The nanobody covered a patch formed by two helices and their connecting loop, a surface of hydrophobic side chains mixed with charged ones. The target was the exodeoxyribonuclease 7 small subunit from Chlamydiaceae, possibly just one domain of it. All structures and binding outcomes here came from computation, and none was measured.

Target sequence: MEEVPFENAMQRLEEIVDLMNQPTTSLDASLALYEEADALMRICESRIRQVEQRVRELAEKRHESSLFEEQAVVR

Starting nanobody: QVQLQESGGGLVQPGGSLRLSCAASGDISSFISMGWYRQSPGKQRELVATITSSGLTVHVYSVKGRFTISRENAKNAWYLQMNSLKPEDTGVYYCHALSRSLRSSWGQGTQVTVSS

Modelled complex:
Amino acid sequence: MEEVPFENAMQRLEEIVDLMNQPTTSLDASLALYEEADALMRICESRIRQVEQRVRELAEKRHESSLFEEQAVVR
Amino acid sequence: QVQLQESGGGLVQPGGSLRLSCAASGDISSFISMGWYRQSPGKQRELVATITSSGLTVHVYSVKGRFTISRENAKNAWYLQMNSLKPEDTGVYYCHALSRSLRSSWGQGTQVTVSS
């Protein structure tokens, strides 16, 4: 799991929020900023789901071998 | 990694025009956003304009009405048309892209100088 790409998304999201908070930001600009933020958040969610699924698969293999109960992975 | 290269900078008189180009080494249709930033001496790099994959644009207030970002997916390029240039627009202009893999790419910069 690479932290650098997630940090890039967070940096851009912070910039988007700053722009949306400016009183001079037009409705059209707000729509564009929202569209980009939505795309970024969907990509981040997809990556988080992929990690969660991988952890569940590993935990399920451990449970099937009767070593210990699977612990829930919560984010 | 997509490589970005700016061109079109130069010296221009106040009121003049320049068109900056950013050429990407790969397919830009996959980017979340493409943009232009600038850095004046002694200041932090600041956003100038962005365009999304659907073609929606944002221009910061200081350039609205004077600058226009656009893109050409077939040429893997995006542009900044700069009209009515002012000395305050002087700086190094960088193109930037954010990919769907969340990779941030920057060009090396092109100098724009507006002086009377």

Numbering ran sequentially along each chain, with no antibody scheme. Mutated positions always belong to the nanobody, and the residues they touch to the target. Each design was built on and compared with the running best, initially the starting sequence.

The first design was Leu56Tyr/Arg103Phe/Ser104Val. In CDR2, Leu56 had packed against target Leu31 and Ala32, while in CDR3, Arg103 had formed a salt bridge with Glu2 and Ser104 had rested on Asn8. Predicted affinity fell sharply, and no reliable binding pose emerged. Tyrosine may have been too bulky for leucine's place, though any of the mutations could have been responsible.

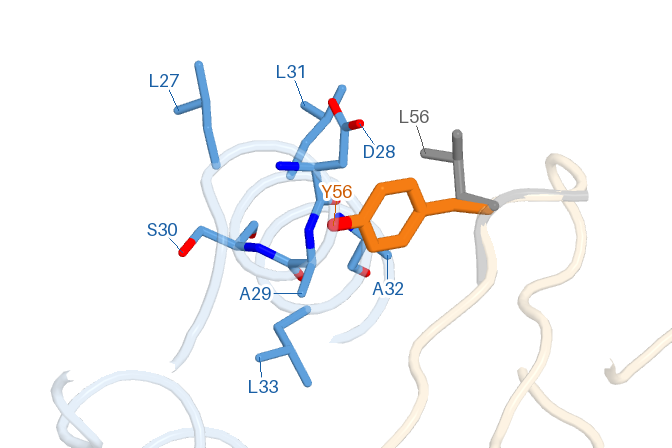
Leu56Tyr laid onto the earlier pose near target Leu31 and Ala32, with the old side chain gray, the new one orange and target residues blue. Each close-up shows one of several predicted models, with close polar atoms joined by dashes; a bond that most other predictions lack is treated as absent in the text.

Ile32Ser/Thr52Ser/Leu56Arg came next. Ile32 in CDR1 had packed on target Leu40 and Ile43, Thr52 in CDR2 had grazed Ala32 and Glu36, and Leu56 had covered Leu31 and Ala32. Again predicted affinity dropped steeply. The complex could not be modelled with confidence, plausibly because two hydrophobic anchors had become polar or charged at once.

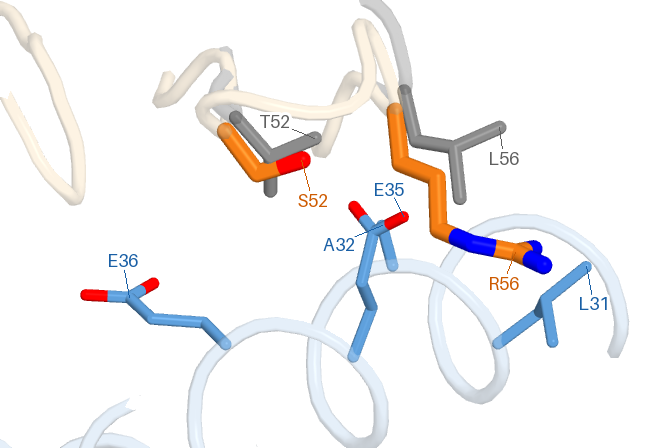
Leu56Arg and Thr52Ser on the earlier pose, with target Leu31, Ala32, Glu35 and Glu36.

Leu56Asn/Leu98Ala/Leu102Ile replaced Leu56 along with two CDR3 leucines. Leu98 had lain against target Arg12 and Leu40, and Leu102 against Pro5, Ala9 and Ile43, with a backbone hydrogen bond to Asn8. The result was a large fall in predicted affinity, with no dependable pose. Asparagine and alanine offer less nonpolar surface, and isoleucine branches closer to the backbone, so packing may have suffered at each site.

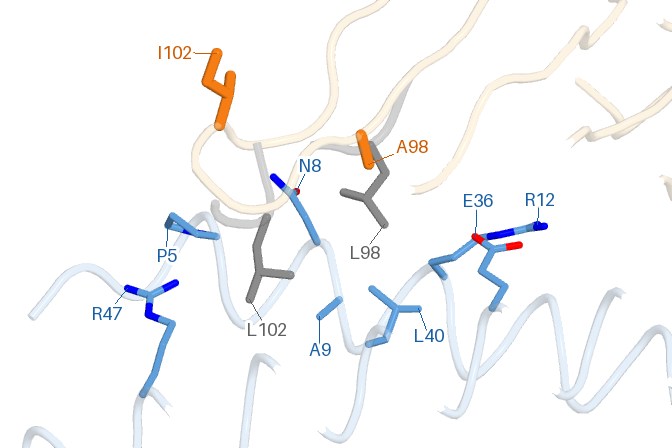
Leu102Ile and Leu98Ala on the earlier pose, near target Pro5, Ala9, Arg12 and Leu40.

Val58Gly/Arg103Ile removed a CDR2 side chain that had packed on target Ala29 and Leu33, together with the arginine paired with Glu2. Predicted affinity rose greatly, and this became the running best.

The pose shifted. Gly58 only brushed target Asp28, Ala29 and Ala32, and Ile103 packed on Pro5. Framework Tyr37 left target Glu15 to hydrogen-bond with Arg12 and pack on Leu19. The nanobody's Thr52 gained packing on Glu35, while its Ile32 lost Leu40. Glycine may have let CDR2 settle more snugly against the helix, and isoleucine suited proline's nonpolar ring, but their contributions could not be separated.

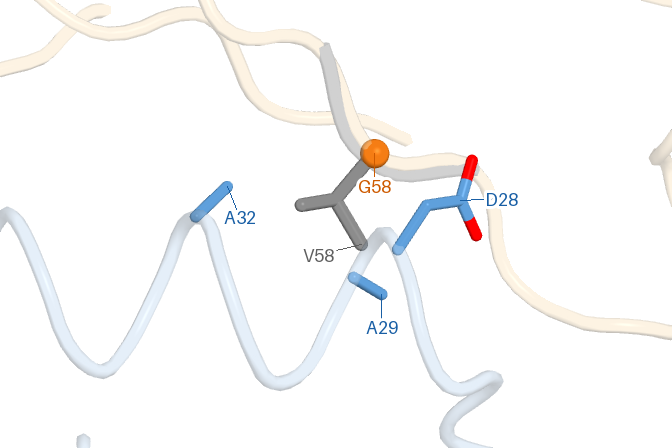
Val58Gly beside target Asp28, Ala29 and Ala32, with the old binder laid onto the new pose.

With both mutations carried forward, Thr57Asn/Ile103Phe changed a CDR2 residue that skimmed target Asp28 and Ala32, plus the isoleucine on Pro5. Predicted affinity held steady. Asn57 kept the same light contacts, Phe103 found no consistent partner, and the nanobody's Val60 picked up target Thr24. Packing by residue 103 on Pro5 therefore looked dispensable.

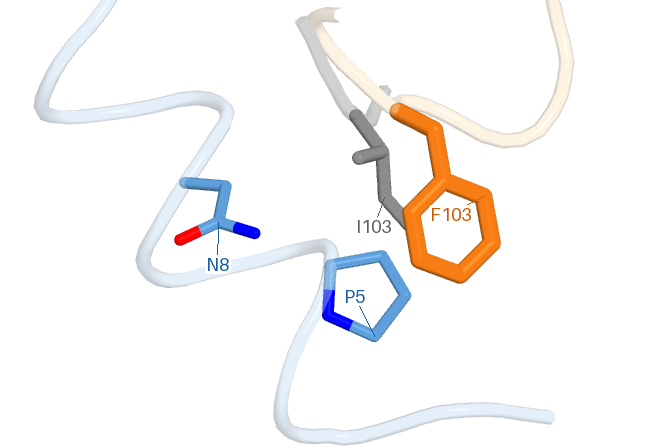
Ile103Phe with target Pro5 and Asn8.

In Gly58Asp/Leu98Tyr/Arg100Leu, the glycine had sat by target Asp28, Ala29 and Ala32. Leu98 had packed on Arg12, Glu36 and Leu40, and CDR3's Arg100 on Ile43. Predicted affinity fell a long way, leaving no trustworthy pose. Aspartate would have put a negative charge beside target Asp28, and tyrosine might have crowded the space at 98.

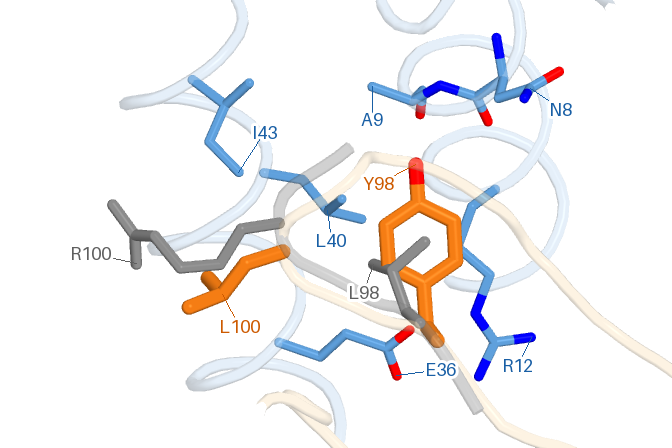
Leu98Tyr and Arg100Leu near target Arg12, Glu36, Leu40 and Ile43.

Ser33Asp/Thr52Arg/His96Gln addressed residues facing charged groups. CDR1's Ser33 had hydrogen-bonded to target Glu36, Thr52 had bonded to Glu35 while packing on Ala32, and CDR3's His96 had leaned on Arg12. A steep loss of predicted affinity followed, and the binding mode became uncertain. Aspartate would likely repel Glu36, and arginine, though complementary to Glu35 in charge, may have been too long for threonine's place.

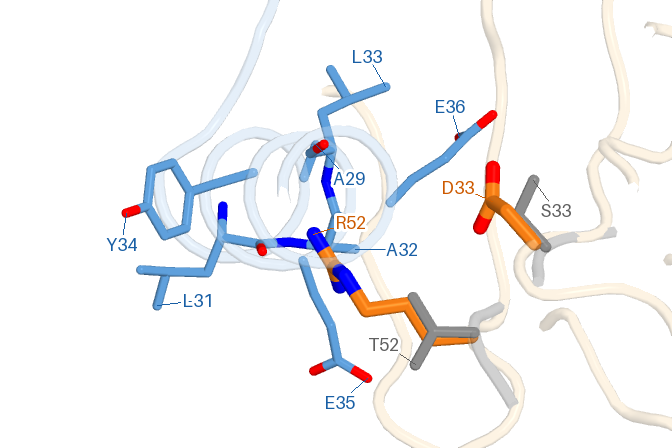
Thr52Arg and Ser33Asp on the earlier pose, facing target Ala32, Glu35 and Glu36.

Thr52Val/Leu56Gly/Gly58Leu stayed within CDR2. Thr52 had bonded to target Glu35, Leu56 now packed on Leu31, Ala32 and Glu35, and Gly58 lay near Ala29. Predicted affinity plunged, and no convincing complex formed. Valine lacks threonine's hydroxyl, glycine cannot supply leucine's packing, and leucine at 58 adds bulk, so several causes were possible.

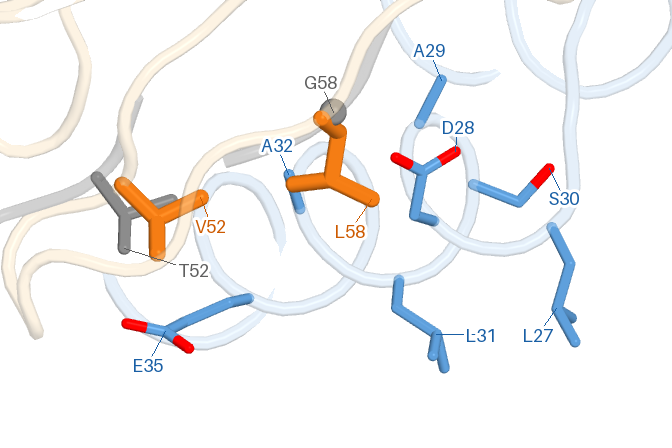
Thr52Val and Gly58Leu on the earlier pose, along target Asp28, Ala29, Ala32 and Glu35.

Thr57Asn/Ser104Thr altered two light contacts, Thr57's with target Asp28 and Ala32 and Ser104's with Arg12. There was no real change in predicted affinity. Both replacements kept those glancing contacts, as might be expected of similar polar residues at the rim. The nanobody's Val60 and Leu102 gained packing on target Thr24 and Leu40 respectively, without evident benefit.

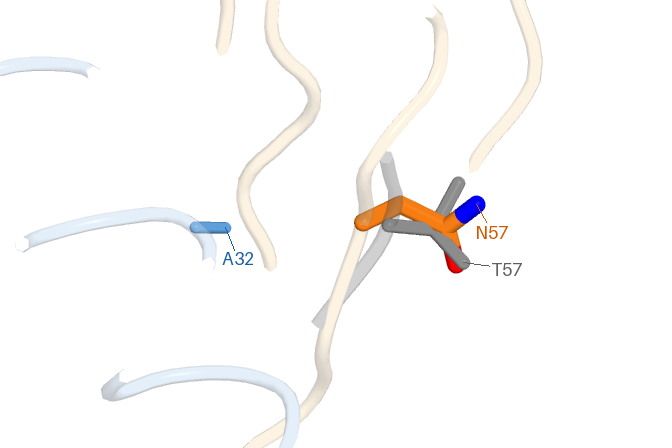
Thr57Asn next to target Ala32.

Then came Ser54Ile/Gly58Phe/Ser104Ala. Ser54 in CDR2 had hydrogen-bonded to target Glu35, Gly58 had been close to Asp28 and Ala29, and Ser104 had just reached Arg12. Predicted affinity fell heavily, with no credible pose. Losing the hydroxyl at 54 and forcing a ring into glycine's space were both reasonable explanations.

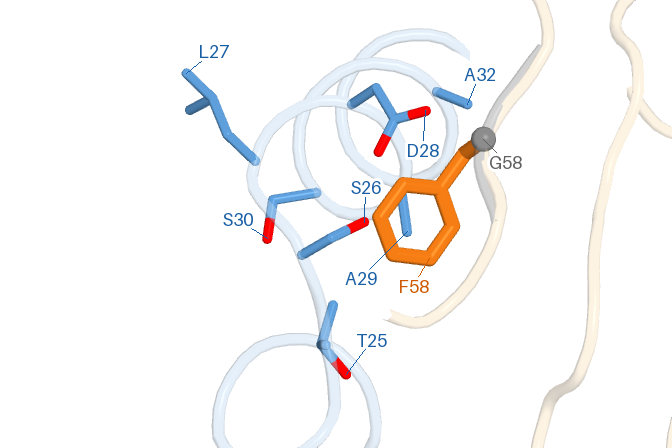
Gly58Phe on the earlier pose, near target Ser26, Asp28, Ala29 and Ala32.

Gly58Asp/Arg100Glu/Ser101Arg put charges in place of the glycine by target Asp28, the arginine on Ile43 and a CDR3 serine grazing Pro5. The fall in predicted affinity was large, and the nanobody could not be placed reliably. Repulsion from Asp28 was again a suspect, although rearranging CDR3's charges might also have mattered.

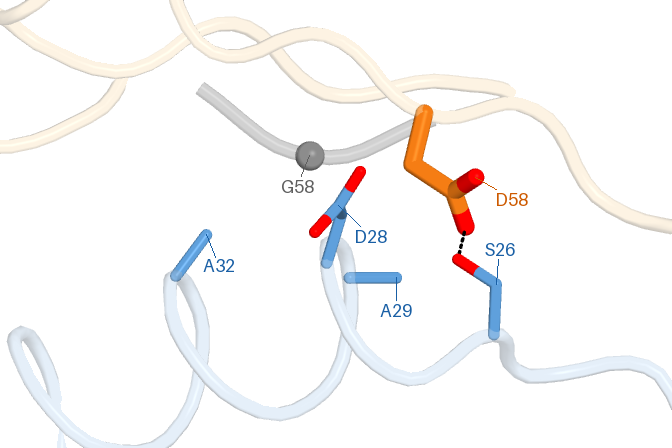
Gly58Asp with target Ser26, Asp28, Ala29 and Ala32.

Ile103Phe/Ser104Thr changed the neighbors that had packed on target Pro5 and brushed Arg12. Predicted affinity stayed level. Phe103 made only faint contact with Glu2, Pro5 and Asn8, and Thr104 had no stable partner, suggesting that this end of CDR3 contributed little.

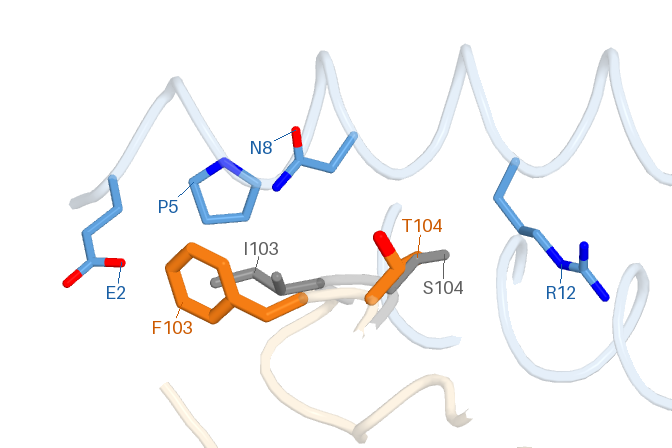
Ile103Phe and Ser104Thr near target Glu2, Pro5, Asn8 and Arg12.

With Thr57Lys/Ser101Ala, the outgoing threonine had lightly touched target Asp28 and Ala32, and the serine Pro5. Predicted affinity was essentially unchanged. Lys57 remained a marginal contact and formed no salt bridge with Asp28, while Ala101 skimmed Pro5 and Arg47. Both sites were probably too exposed for these swaps to count.

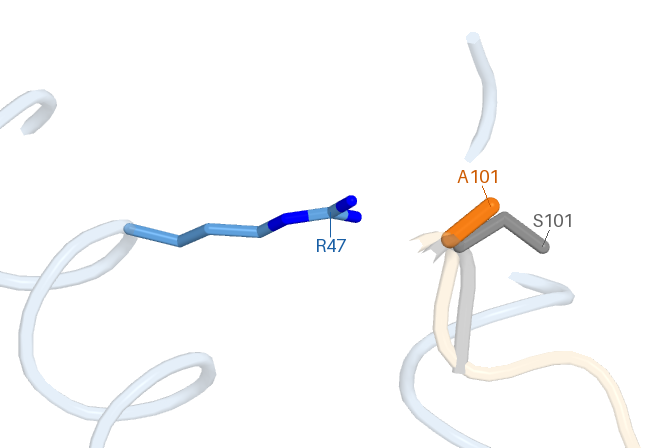
Ser101Ala near target Arg47.

Leu56His/Ser104Tyr introduced rings where leucine had packed on target Leu31, Ala32 and Glu35 and serine had grazed Arg12. Predicted affinity fell, though less drastically than in the earlier losses. His56 hydrogen-bonded to Glu35 but gave up the packing. Tyr104 packed on Asn8 and Arg12 and bonded to their backbone. The new bonds apparently did not repay the lost hydrophobic contact at 56, although a cost from tyrosine could not be excluded.

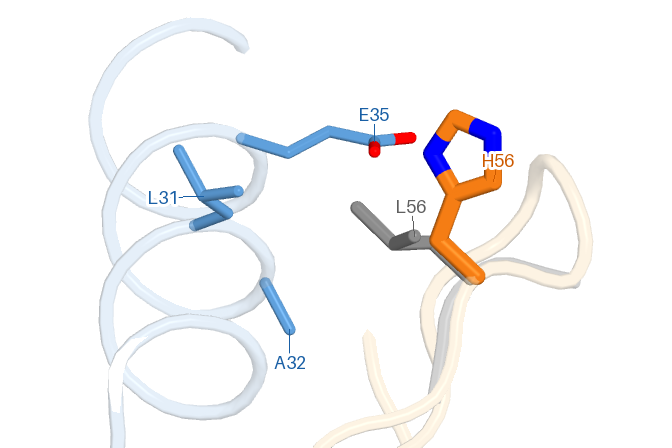
Leu56His facing target Leu31, Ala32 and Glu35.

Thr57Asn/Ser101Ala paired changes to the threonine bordering target Asp28 and Ala32 and the serine near Pro5. Predicted affinity neither rose nor fell appreciably. The new residues kept the same slight contacts, consistent with peripheral roles.

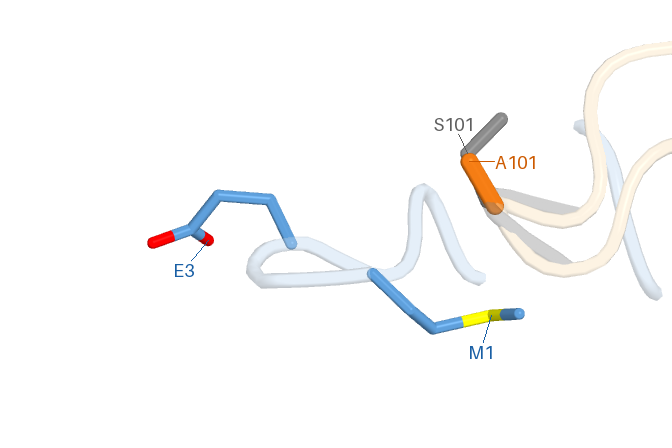
Ser101Ala with target Met1 and Glu3.

Ser101Ala/Ile103Phe modified two residues at target Pro5, the serine grazing it and the isoleucine packed against it. Once more, predicted affinity stayed about where it was. Ala101 brushed Glu2, Val4 and Arg47, Phe103 packed on Glu2 and Val4, and the nanobody's His59 gained a backbone hydrogen bond to Asp28. Phe103's changing partners across designs suggested loose contact with the target's N-terminus.

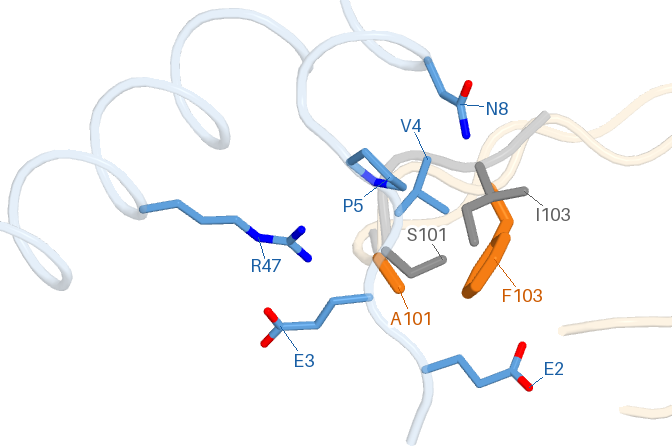
Ser101Ala and Ile103Phe around target Glu2, Val4, Pro5 and Arg47.

Leu56Phe/Gly58Phe/Arg100Lys replaced the leucine on target Leu31, Ala32 and Glu35, the glycine by Ala29 and the arginine on Ile43. Predicted affinity dropped sharply, and no well-defined pose remained. Two phenyl rings may have overfilled the space between CDR2 and the helix, though the lysine was not tested separately.

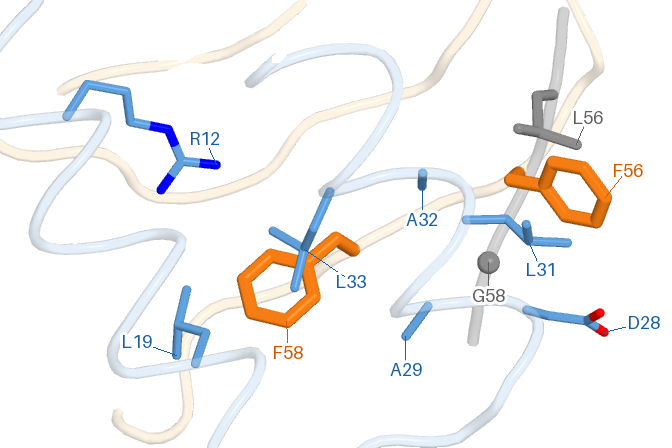
Leu56Phe and Gly58Phe along target Asp28, Ala29, Leu31 and Ala32.

Leu98Thr/Ile103Phe/Ser104Thr changed the leucine packed on target Arg12, Glu36 and Leu40, the isoleucine on Pro5 and the serine near Arg12. Predicted affinity rose clearly, making this the running best.

Thr98 hydrogen-bonded to target Glu36 while still packing on Leu40. Phe103 lay on Pro5 and Thr104 on Arg12, and the nanobody's Ile32 traded Ile43 for Ala39 and Leu40. Because Ile103Phe/Ser104Thr alone had been neutral, the gain pointed to Leu98Thr, at least in this background. Threonine probably suited the mixed site by offering a hydroxyl to the glutamate and a methyl group to the leucine.

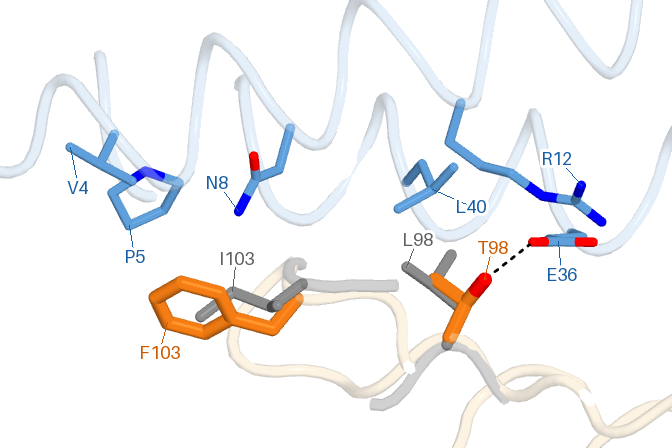
Leu98Thr and Ile103Phe with target Pro5, Arg12, Glu36 and Leu40.

That design, Val58Gly/Leu98Thr/Arg103Phe/Ser104Thr relative to the start, was the best overall. Its predicted affinity was far above the starting nanobody's, although its modelled interface was only moderately confident.

Best sequence: QVQLQESGGGLVQPGGSLRLSCAASGDISSFISMGWYRQSPGKQRELVATITSSGLTGHVYSVKGRFTISRENAKNAWYLQMNSLKPEDTGVYYCHATSRSLFTSWGQGTQVTVSS

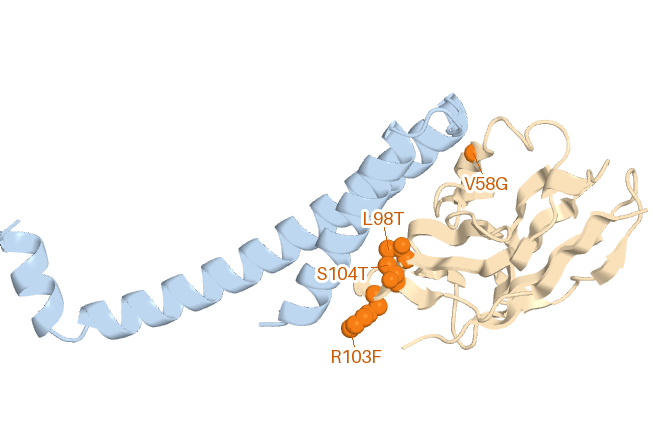
The final complex, with the target pale blue, the nanobody pale orange and side chains that differ from the start as orange spheres.

Taken together, the predictions favored small hydroxyl-bearing side chains facing the target's acidic pair: Thr52 and Ser54 at Glu35, and Ser33 and Thr98 at Glu36. Around these they favored aliphatic packing, with the nanobody's Leu56 on target Leu31 and Ala32, Ile32 on Ala39 and Leu40, and Leu102 on Pro5, Ala9 and Ile43. Glycine was preferred at nanobody position 58, close to the helix.

The framework extended the modelled interface, with Tyr37 on target Arg12 and Leu19, Leu47 on Leu33, Tyr61 along the Thr24 to Ser26 loop, and Lys64 in a salt bridge with Asp28. Nanobody positions 57, 101, 103 and 104 accepted some substitutions with little predicted effect.

The predictions argued against replacing Leu56, adding bulk or negative charge at 58, removing the hydroxyls facing Glu35 and Glu36, and putting alanine or tyrosine at 98. Each of those changes came with other mutations, so these were cautions drawn from combinations. The best-supported single preference was a threonine at 98, able to meet both target Glu36 and Leu40.